The target is a bacterial aminotransferase of the DegT/DnrJ/EryC1/StrS family: MNVPLSSQWIDASDEQAILEVLRSDHLSLGPRLPEFEEGLAHVAEVAHGVAVNSGTSALHLIVRSLGLKEGDEVVTTPFSFIASSNCLLFERVKPVFVDIRPDTYNIDPTRIAAAITKRTKAVLAVDAFGQPAELDAIESIARQHNLQLIEDSCESLGSEWKGRRCGGWGAAGAFAFYPNKQITTGEGGCVVTQSDDIAALCRSMRNQGRGETGEWLEHERLGYNYRISDISCALGTSQLRRLDNIIELRGEAAGRYNALLKDAPEVITQTILPDVTRMSWFVYVIRLADQFTRADRDWLIGWLADHGIQSRPYFTPIHLQPFYVRKFGYKPGDFPITEHVSARTIALPFFTMIRPEQQQEVVASLKDGLATRAREVAP

The starting design is a 64-residue minibinder: EPLTPDDIEFAEDHVELLEAQVREAADLGDLGLLAASRRFHEIRIEALPGPLEERMEERARRAS

Folding the sequences together gives this model.
């Protein structure tokens, strides 16, 4: 493969931060943990960070900390990685889907109220691909209906909506730090919240339900093994020091793709709303124009792969995943905007250190593939 | 205490959701997300009561 889908950026300061921990007496639950948590709380502009071993663990702890339980419903998007919905089902909470905007791919706030029932307890908003959901509108609807807001910011670390940082909206937010994220700890996540109570519950549950004193006799809460090591936290803290630069470089890379694709009417780039005051690009997702089919999209992914370029479809709609069809009876047509978008999206190679020449190669091959496909299917 | 049919169904549904998450991470080509999803799956199986854990490990062996 000449151009990979993603590549992490590790520098000498990251290496040095890891070495300092390896040379210390604390590899788990040491001083790097609160340091990383304070940095993440600062990014989200809230009082607390609770670092954990994954984004899925963070989402699960938020659901638990809000007391969501069987019989409750949570309104969310079907256009996301499945974990944003699965986290609800781990606690027998029912996800209720609401369709997306076709231009941003985030949940359409004008559709939320119609999905609210007497069982609805929260809205879970996903910031797709790094673009904030319309969080002020969603927060207003949630407040009007006495609902909690959960922000899935696993893709949006450092983004801002109307001057306010992602992760800091509503009751709690979640971050993730996989190798393809804006920053990485290898594997990692975080709960961010202004609430002392949510933070205390998440800290206890992360560490097998131990109470504030840490005594074994205080295992009265159900808890989990969701700890993150000091090694990972040291890497994360070092990465956070470069977050502004990472966001700037990713913005430049996204801008180069926008410029290269400007003359390709077959390709629609993601609309960034003017109220996005900071865009922390996670992935760069294009959509094929409306005349193209899923078969055209899949063919094009294969074309790129044959030319040494990794790309992927983001996302299969959650409501059409086999479990969701079987348990909830969803059918094709239930969320037509999500279904139309998901049949046409391609995630292109995108990472902080992507070179302009690599992006030129990706777009040239994409344009050649589109032209070739048009000749093959034309009469 | 003997496992109820509801306990077994919930455990089987939980495992199916975890397996779906691993499959989607693999399909997305996101190796970090895949590794994290596999780790989360392992943690959740290990947290099940012993009879359910044994049952789900046997299910996983048959599915491989």
């Amino acid at each position: 493969m000449n151009v990979p889908l993603s590549s992490q950026w590790i520098d000498a300061s990251d290496e040095q931060a890891i070495l300092e921990v390896l040379r210390s007496d604390h590899l788990s639950l040491g001083p790097r943990l609160p340091e990383f948590e304070e940095g993440l709380a600062h990014v989200a502009e809230v009082a607390h960070g609770v670092a954990v071993n994954s984004g899925t663990s963070a989402l699960h702890l938020i659901v638990r900390s809000l007391g969501l339980k069987e019989g409750d419903e949570v309104v969310t998007t079907p256009f996301s990685f499945i974990a944003s919905s699965n986290c609800l089902l781990f606690e027998r909470v029912k996800p209720v889907f609401v369709d997306i905007r076709p231009d941003t791919y985030n949940i359409d706030p004008t559709r939320i109220a119609a999905a609210i029932t007497k069982r609805t307890k929260a809205v879970l908003a996903v910031d797709a691909f790094g673009q904030p959901a319309e969080l002020d509108a969603i927060e207003s609807i949630a407040r009007q209906h006495n609902l909690q807001l959960i922000e899935d910011s696993c893709e949006s670390l450092g983004s801002e909506w109307k001057g306010r940082r992602c992760g800091g909206w509503g009751a709690a937010g979640a971050f993730a730090f996989y190798p393809n994220k804006q920053i990485t700890t290898g594997e990692g996540g975080c709960v961010v919240t202004q609430s002392d109570d949510i933070a205390a519950l998440c800290r206890s549950m992360r560490n097998q339900g131990r109470g504030e004193t840490g005594e074994w006799l205080e295992h009265e809460r159900l808890g989990y093994n969701y700890r993150i090591s000091d090694i990972s936290c040291a890497l994360g803290t070092s990465q956070l020091r470069r977050l502004d630069n990472i966001i700037e470089l990713r913005g430049e890379a996204a801008g180069r793709y926008n410029a290269l694709l400007k003359d390709a009417p077959e390709v629609i780039t993601q609309t960034i709303l003017p109220d996005v005051t900071r865009m922390s690009w996670f992935v760069y997702v294009i959509r094929l124009a409306d005349q193209f089919t899923r078969a055209d999209r899949d063919w094009l992914i294969g074309w790129l792969a044959d030319h040494g370029i990794q790309s992927r479809p983001y996302f299969t709609p959650i409501h059409l995943q086999p479990f969701y069809v079987r348990k909830f009876g969803y059918k094709p047509g239930d969320f037509p905007i999500t279904e139309h978008v998901s049949a046409r999206t391609i995630a292109l190679p995108f990472f902080t250190m992507i070179r302009p020449e690599q992006q030129q190669e990706v777009v040239a091959s994409l344009k050649d593939g589109l032209a070739t496909r048009a000749r093959e299917v034309a009469p | 205490e003997p496992l109820t049919p509801d306990d077994i169904e919930f455990a089987e549904d939980h495992v199916e959701l975890l397996e779906a998450q691993v499959r989607e991470a693999a399909d997305l080509g996101d190796l970090g997300l895949l590794a994290a999803s596999r780790r989360f799956h392992e943690i959740r199986i290990e947290a099940l009561p012993g009879p359910l854990e044994e049952r789900m490990e046997e299910r996983a062996r048959r599915a491989s």

Every structure and binding effect described here is computed rather than measured.

The binder's first helix lies across a hydrophobic patch formed by target F81, I82, L89, F90 and F323, bordered by the basic R92, R326 and K327. Its second helix meets target Y178, E187 and Y226. Each variant is built from and compared with the reference, the best design so far.

## Variant 1: E9N and E24Q

With E9N and E24Q in helix 1, the design is far inferior by the score. N9 loses the salt bridge to target K327, while Q24 still touches target F81 and hydrogen-bonds to the I82 backbone. The lost bridge is a plausible cause, though both substitutions remove a negative charge.

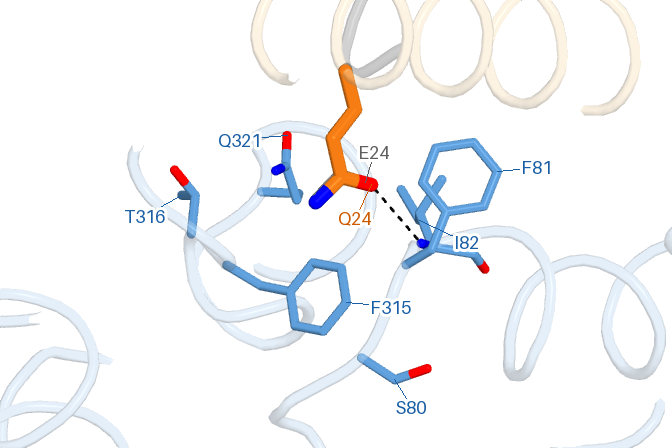
E24Q beside target F81, I82 and Q321, with the old side chain gray, the new one orange and target residues blue. Here and below, any dashes link polar atoms that lie close in one sampled model; the text counts only contacts that most of the models share.

## Variant 2: A36Y and F40Y

A36Y and F40Y, in helix 2, are expected to give a much weaker binder. In the reference, A36 rests against target Y178 and E187, and F40 against T56, S57, F90 and Y226. The variant cannot be placed reliably, so crowding by the tyrosines is only a guess.

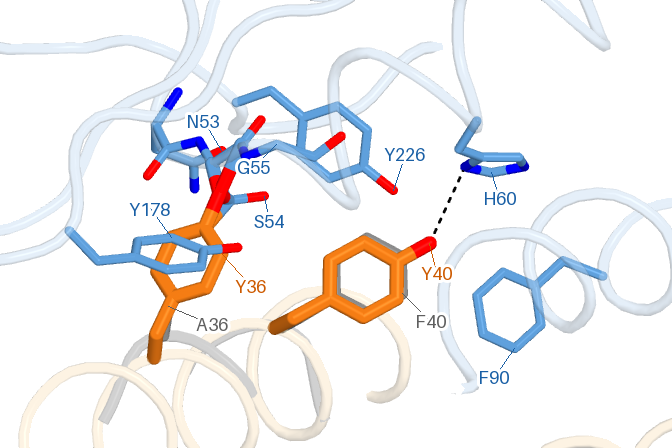
A36Y and F40Y near target F90, Y178 and Y226.

## Variant 3: E9W and F10W

The helix 1 pair E9W and F10W scores far below the reference. Tryptophan cannot reproduce E9's salt bridge to target K327 and may fit against target R92 less well than F10 does. No dependable binding geometry emerges to check either idea.

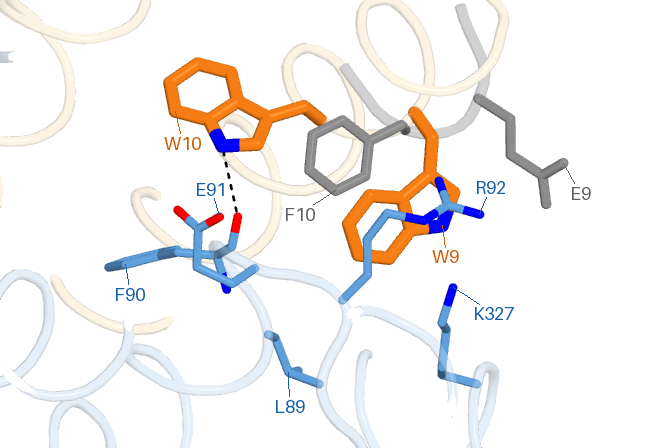
E9W and F10W near target R92 and K327.

## Variant 4: E9P and E24D

Much weaker binding is predicted for E9P with E24D, and the binder's placement is uncertain. Proline forfeits the bridge to target K327 and tends to disrupt helices. Aspartate may be too short for E24's hydrogen bond to the target I82 backbone.

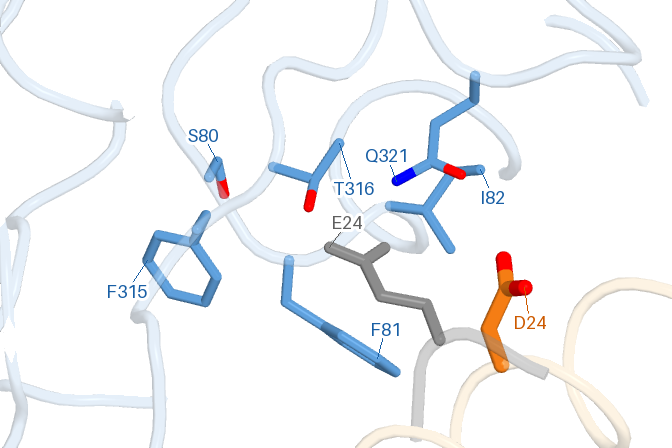
E24D near target F81 and I82.

## Variant 5: Q21E and G32D

Q21E in helix 1 with G32D in helix 2 is inferior by the score. Position 21 keeps its hydrogen bond to target T56 but loses the one to N86, along with packing against A83. D32 improves on glycine's glancing contact by bonding to the target N180 backbone. That gain may not repay the cost of a charge beside hydrophobic target F81 and I82.

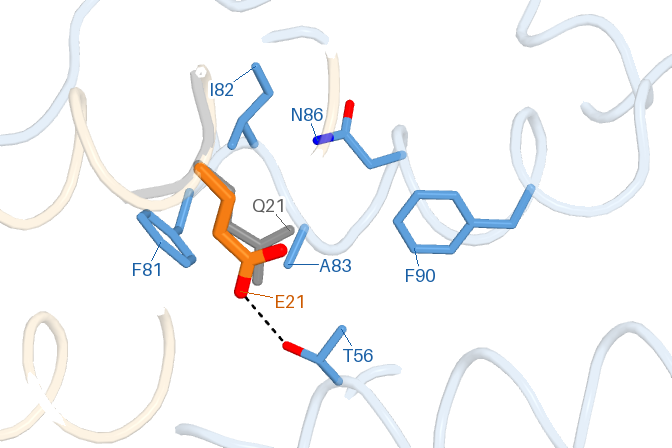
Q21E among target T56, F81, I82 and N86.

## Variant 6: Q21K and R39S

Combining Q21K with R39S yields a far inferior score. R39, in helix 2, only grazes target E187, whereas Q21 bonds to target T56 and N86. Lysine may suit that niche poorly, but the modelled complex is too uncertain to tell.

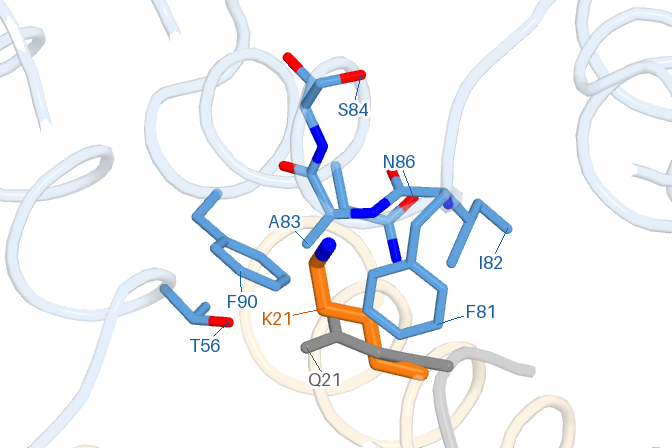
Q21K near target T56, F81 and N86, with the variant overlaid on the reference pose.

## Variant 7: E9M and L18Q

E9M and L18Q, both in helix 1, make for a much weaker predicted binder. They remove the charge facing target K327 and turn a hydrophobic neighbor of target F90 polar. Either could matter, and no reliable pose shows the new contacts. The starting design is still the reference.

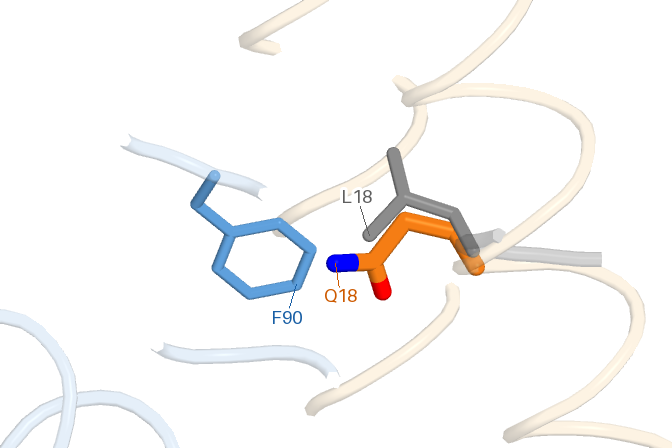
L18Q beside target F90.

## Variant 8: A36E and R44H

The helix 2 substitutions A36E and R44H are superior by the score, and both are carried forward. E36 keeps alanine's contacts, reaches target S54 and hydrogen-bonds to the G188 backbone. Where R44 merely brushes the surface, H44 settles against target F90 and Y224 and bonds to Y226. Both plausibly help anchor the helix, but their contributions cannot be separated.

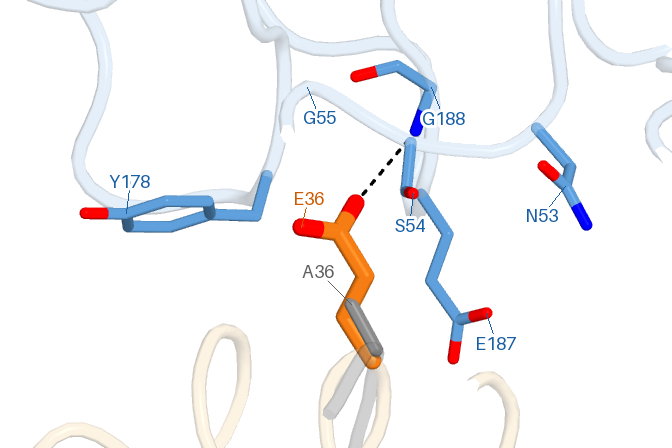
A36E among target S54, Y178, E187 and G188.

## Variant 9: L31E and E57R

Adding L31E and E57R in helix 2 is expected to strengthen binding, making this the new reference. Neither position holds a steady target contact before or after, and binder Q21 loses its bond to target N86, so the contacts do not explain the gain.

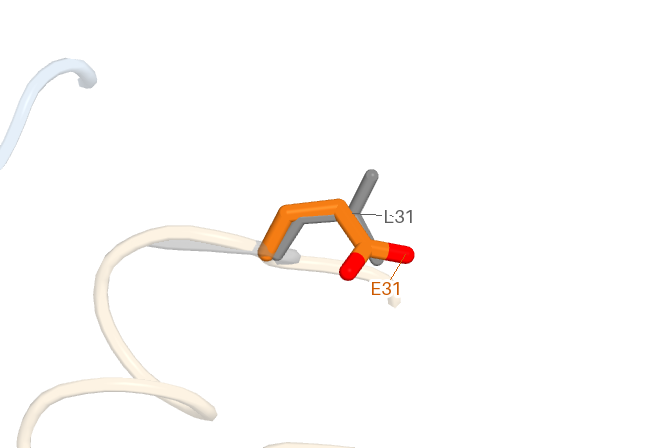
L31E, with no target residue near enough to draw.

## Variant 10: E36H, S37M and P49V

The score falls sharply with E36H, S37M and P49V, all in helix 2. H36 preserves the packing but not the bond to target G188, and V49 gives up proline's contact with target W216. M37 packs against target F81 and Y178, where serine only skims F81, but apparently cannot compensate.

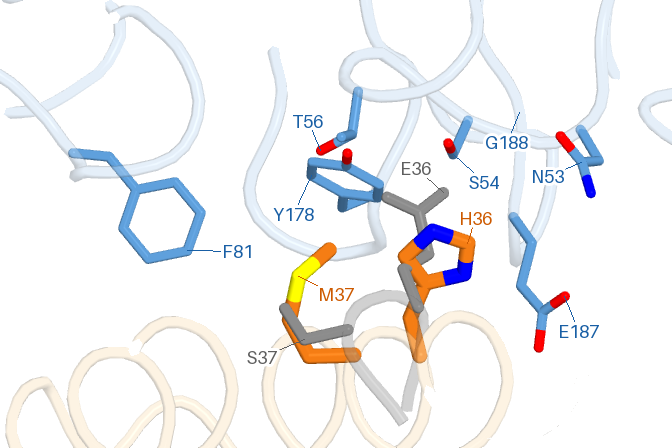
E36H and S37M near target F81, Y178 and G188.

## Variant 11: H44Q and A60R

H44Q and A60R, in helix 2, leave the score essentially unchanged, and the reference stands. Q44 retains the hydrogen bond to target Y226 without histidine's packing against F90 and Y224. Position 60 stays clear of the target, which suggests that the histidine ring is dispensable.

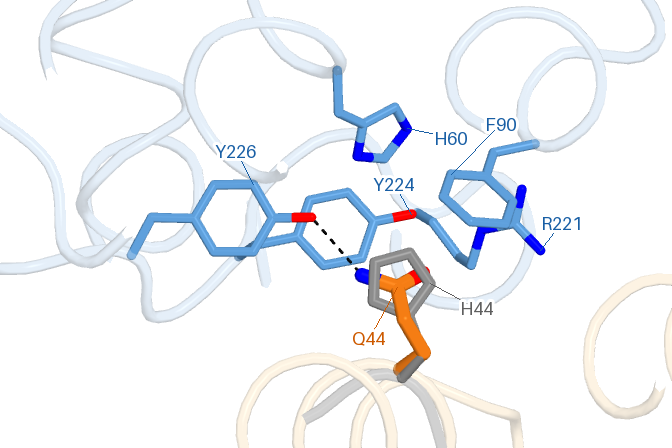
H44Q near target F90, Y224 and Y226.

## Variant 12: H44Q, P51A and M56R

H44Q, now with P51A and M56R in the same helix, gives a stronger predicted binder and becomes the reference. Q44 again bonds to target Y226, A51 just reaches target L222, and position 56 makes no lasting contact. Elsewhere, binder E9 gains a salt bridge to target R92 and binder H14 a bond to the F90 backbone, while some packing is lost. Given variant 11, the benefit may come indirectly from P51A or M56R.

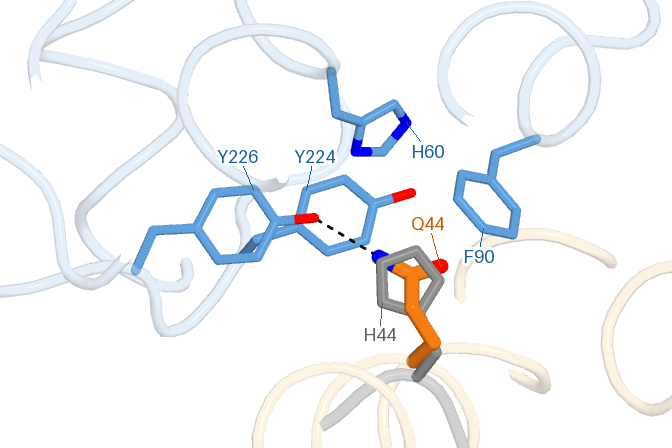
H44Q with target H60, F90, Y224 and Y226.

## Variant 13: P2E and A51K

P2E in the N-terminal loop and A51K in helix 2 score about level with the reference and are not kept. Position 2 remains off the interface. K51 packs against target L222 and pairs with E91, but also approaches the positive R64. That repulsion, and salt bridges lost by binder E9 and R39, may cancel the gains.

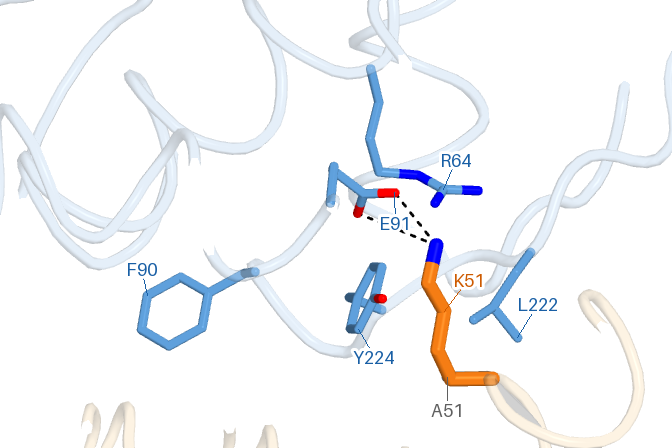
A51K among target R64, E91 and L222.

## What the target wants

The best design is variant 12, which carries L31E, A36E, R44Q, P51A, M56R and E57R: EPLTPDDIEFAEDHVELLEAQVREAADLGDEGLLAESRRFHEIQIEALPGALEERRRERARRAS

It is far superior to the start by the score, and its interface is confidently predicted.

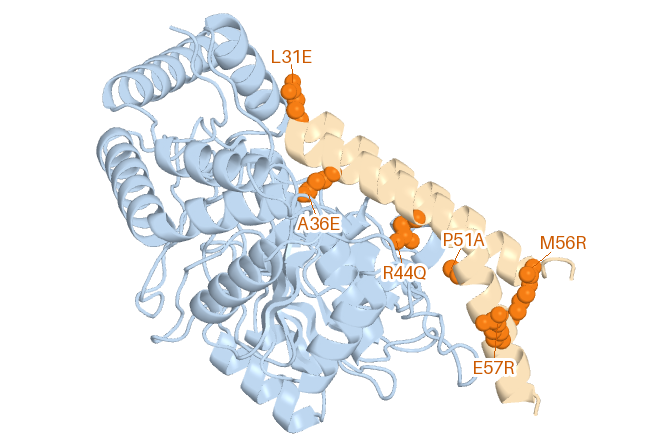
The final complex, with the target pale blue, the binder pale orange and side chains that differ from the start as orange spheres.

The predictions favor hydrophobic side chains at binder positions 17, 18, 28, 33 and 40, covering the surface around target F81 and F90. Hydrogen bonds surround this core, from a neutral glutamine at 21, glutamates at 24 and 36 that reach the target backbone, and glutamine or histidine at 44 facing target Y226. At the rim, binder E9, D13 and E16 complement target R92, R326 and K327. Binder R57 also pairs with target E220 in the final model.

The predictions disfavor variants that replace E9, put a charge at 21, make 18 polar or place a ring at 36. Since no substitution is tested alone, each of these preferences is an inference.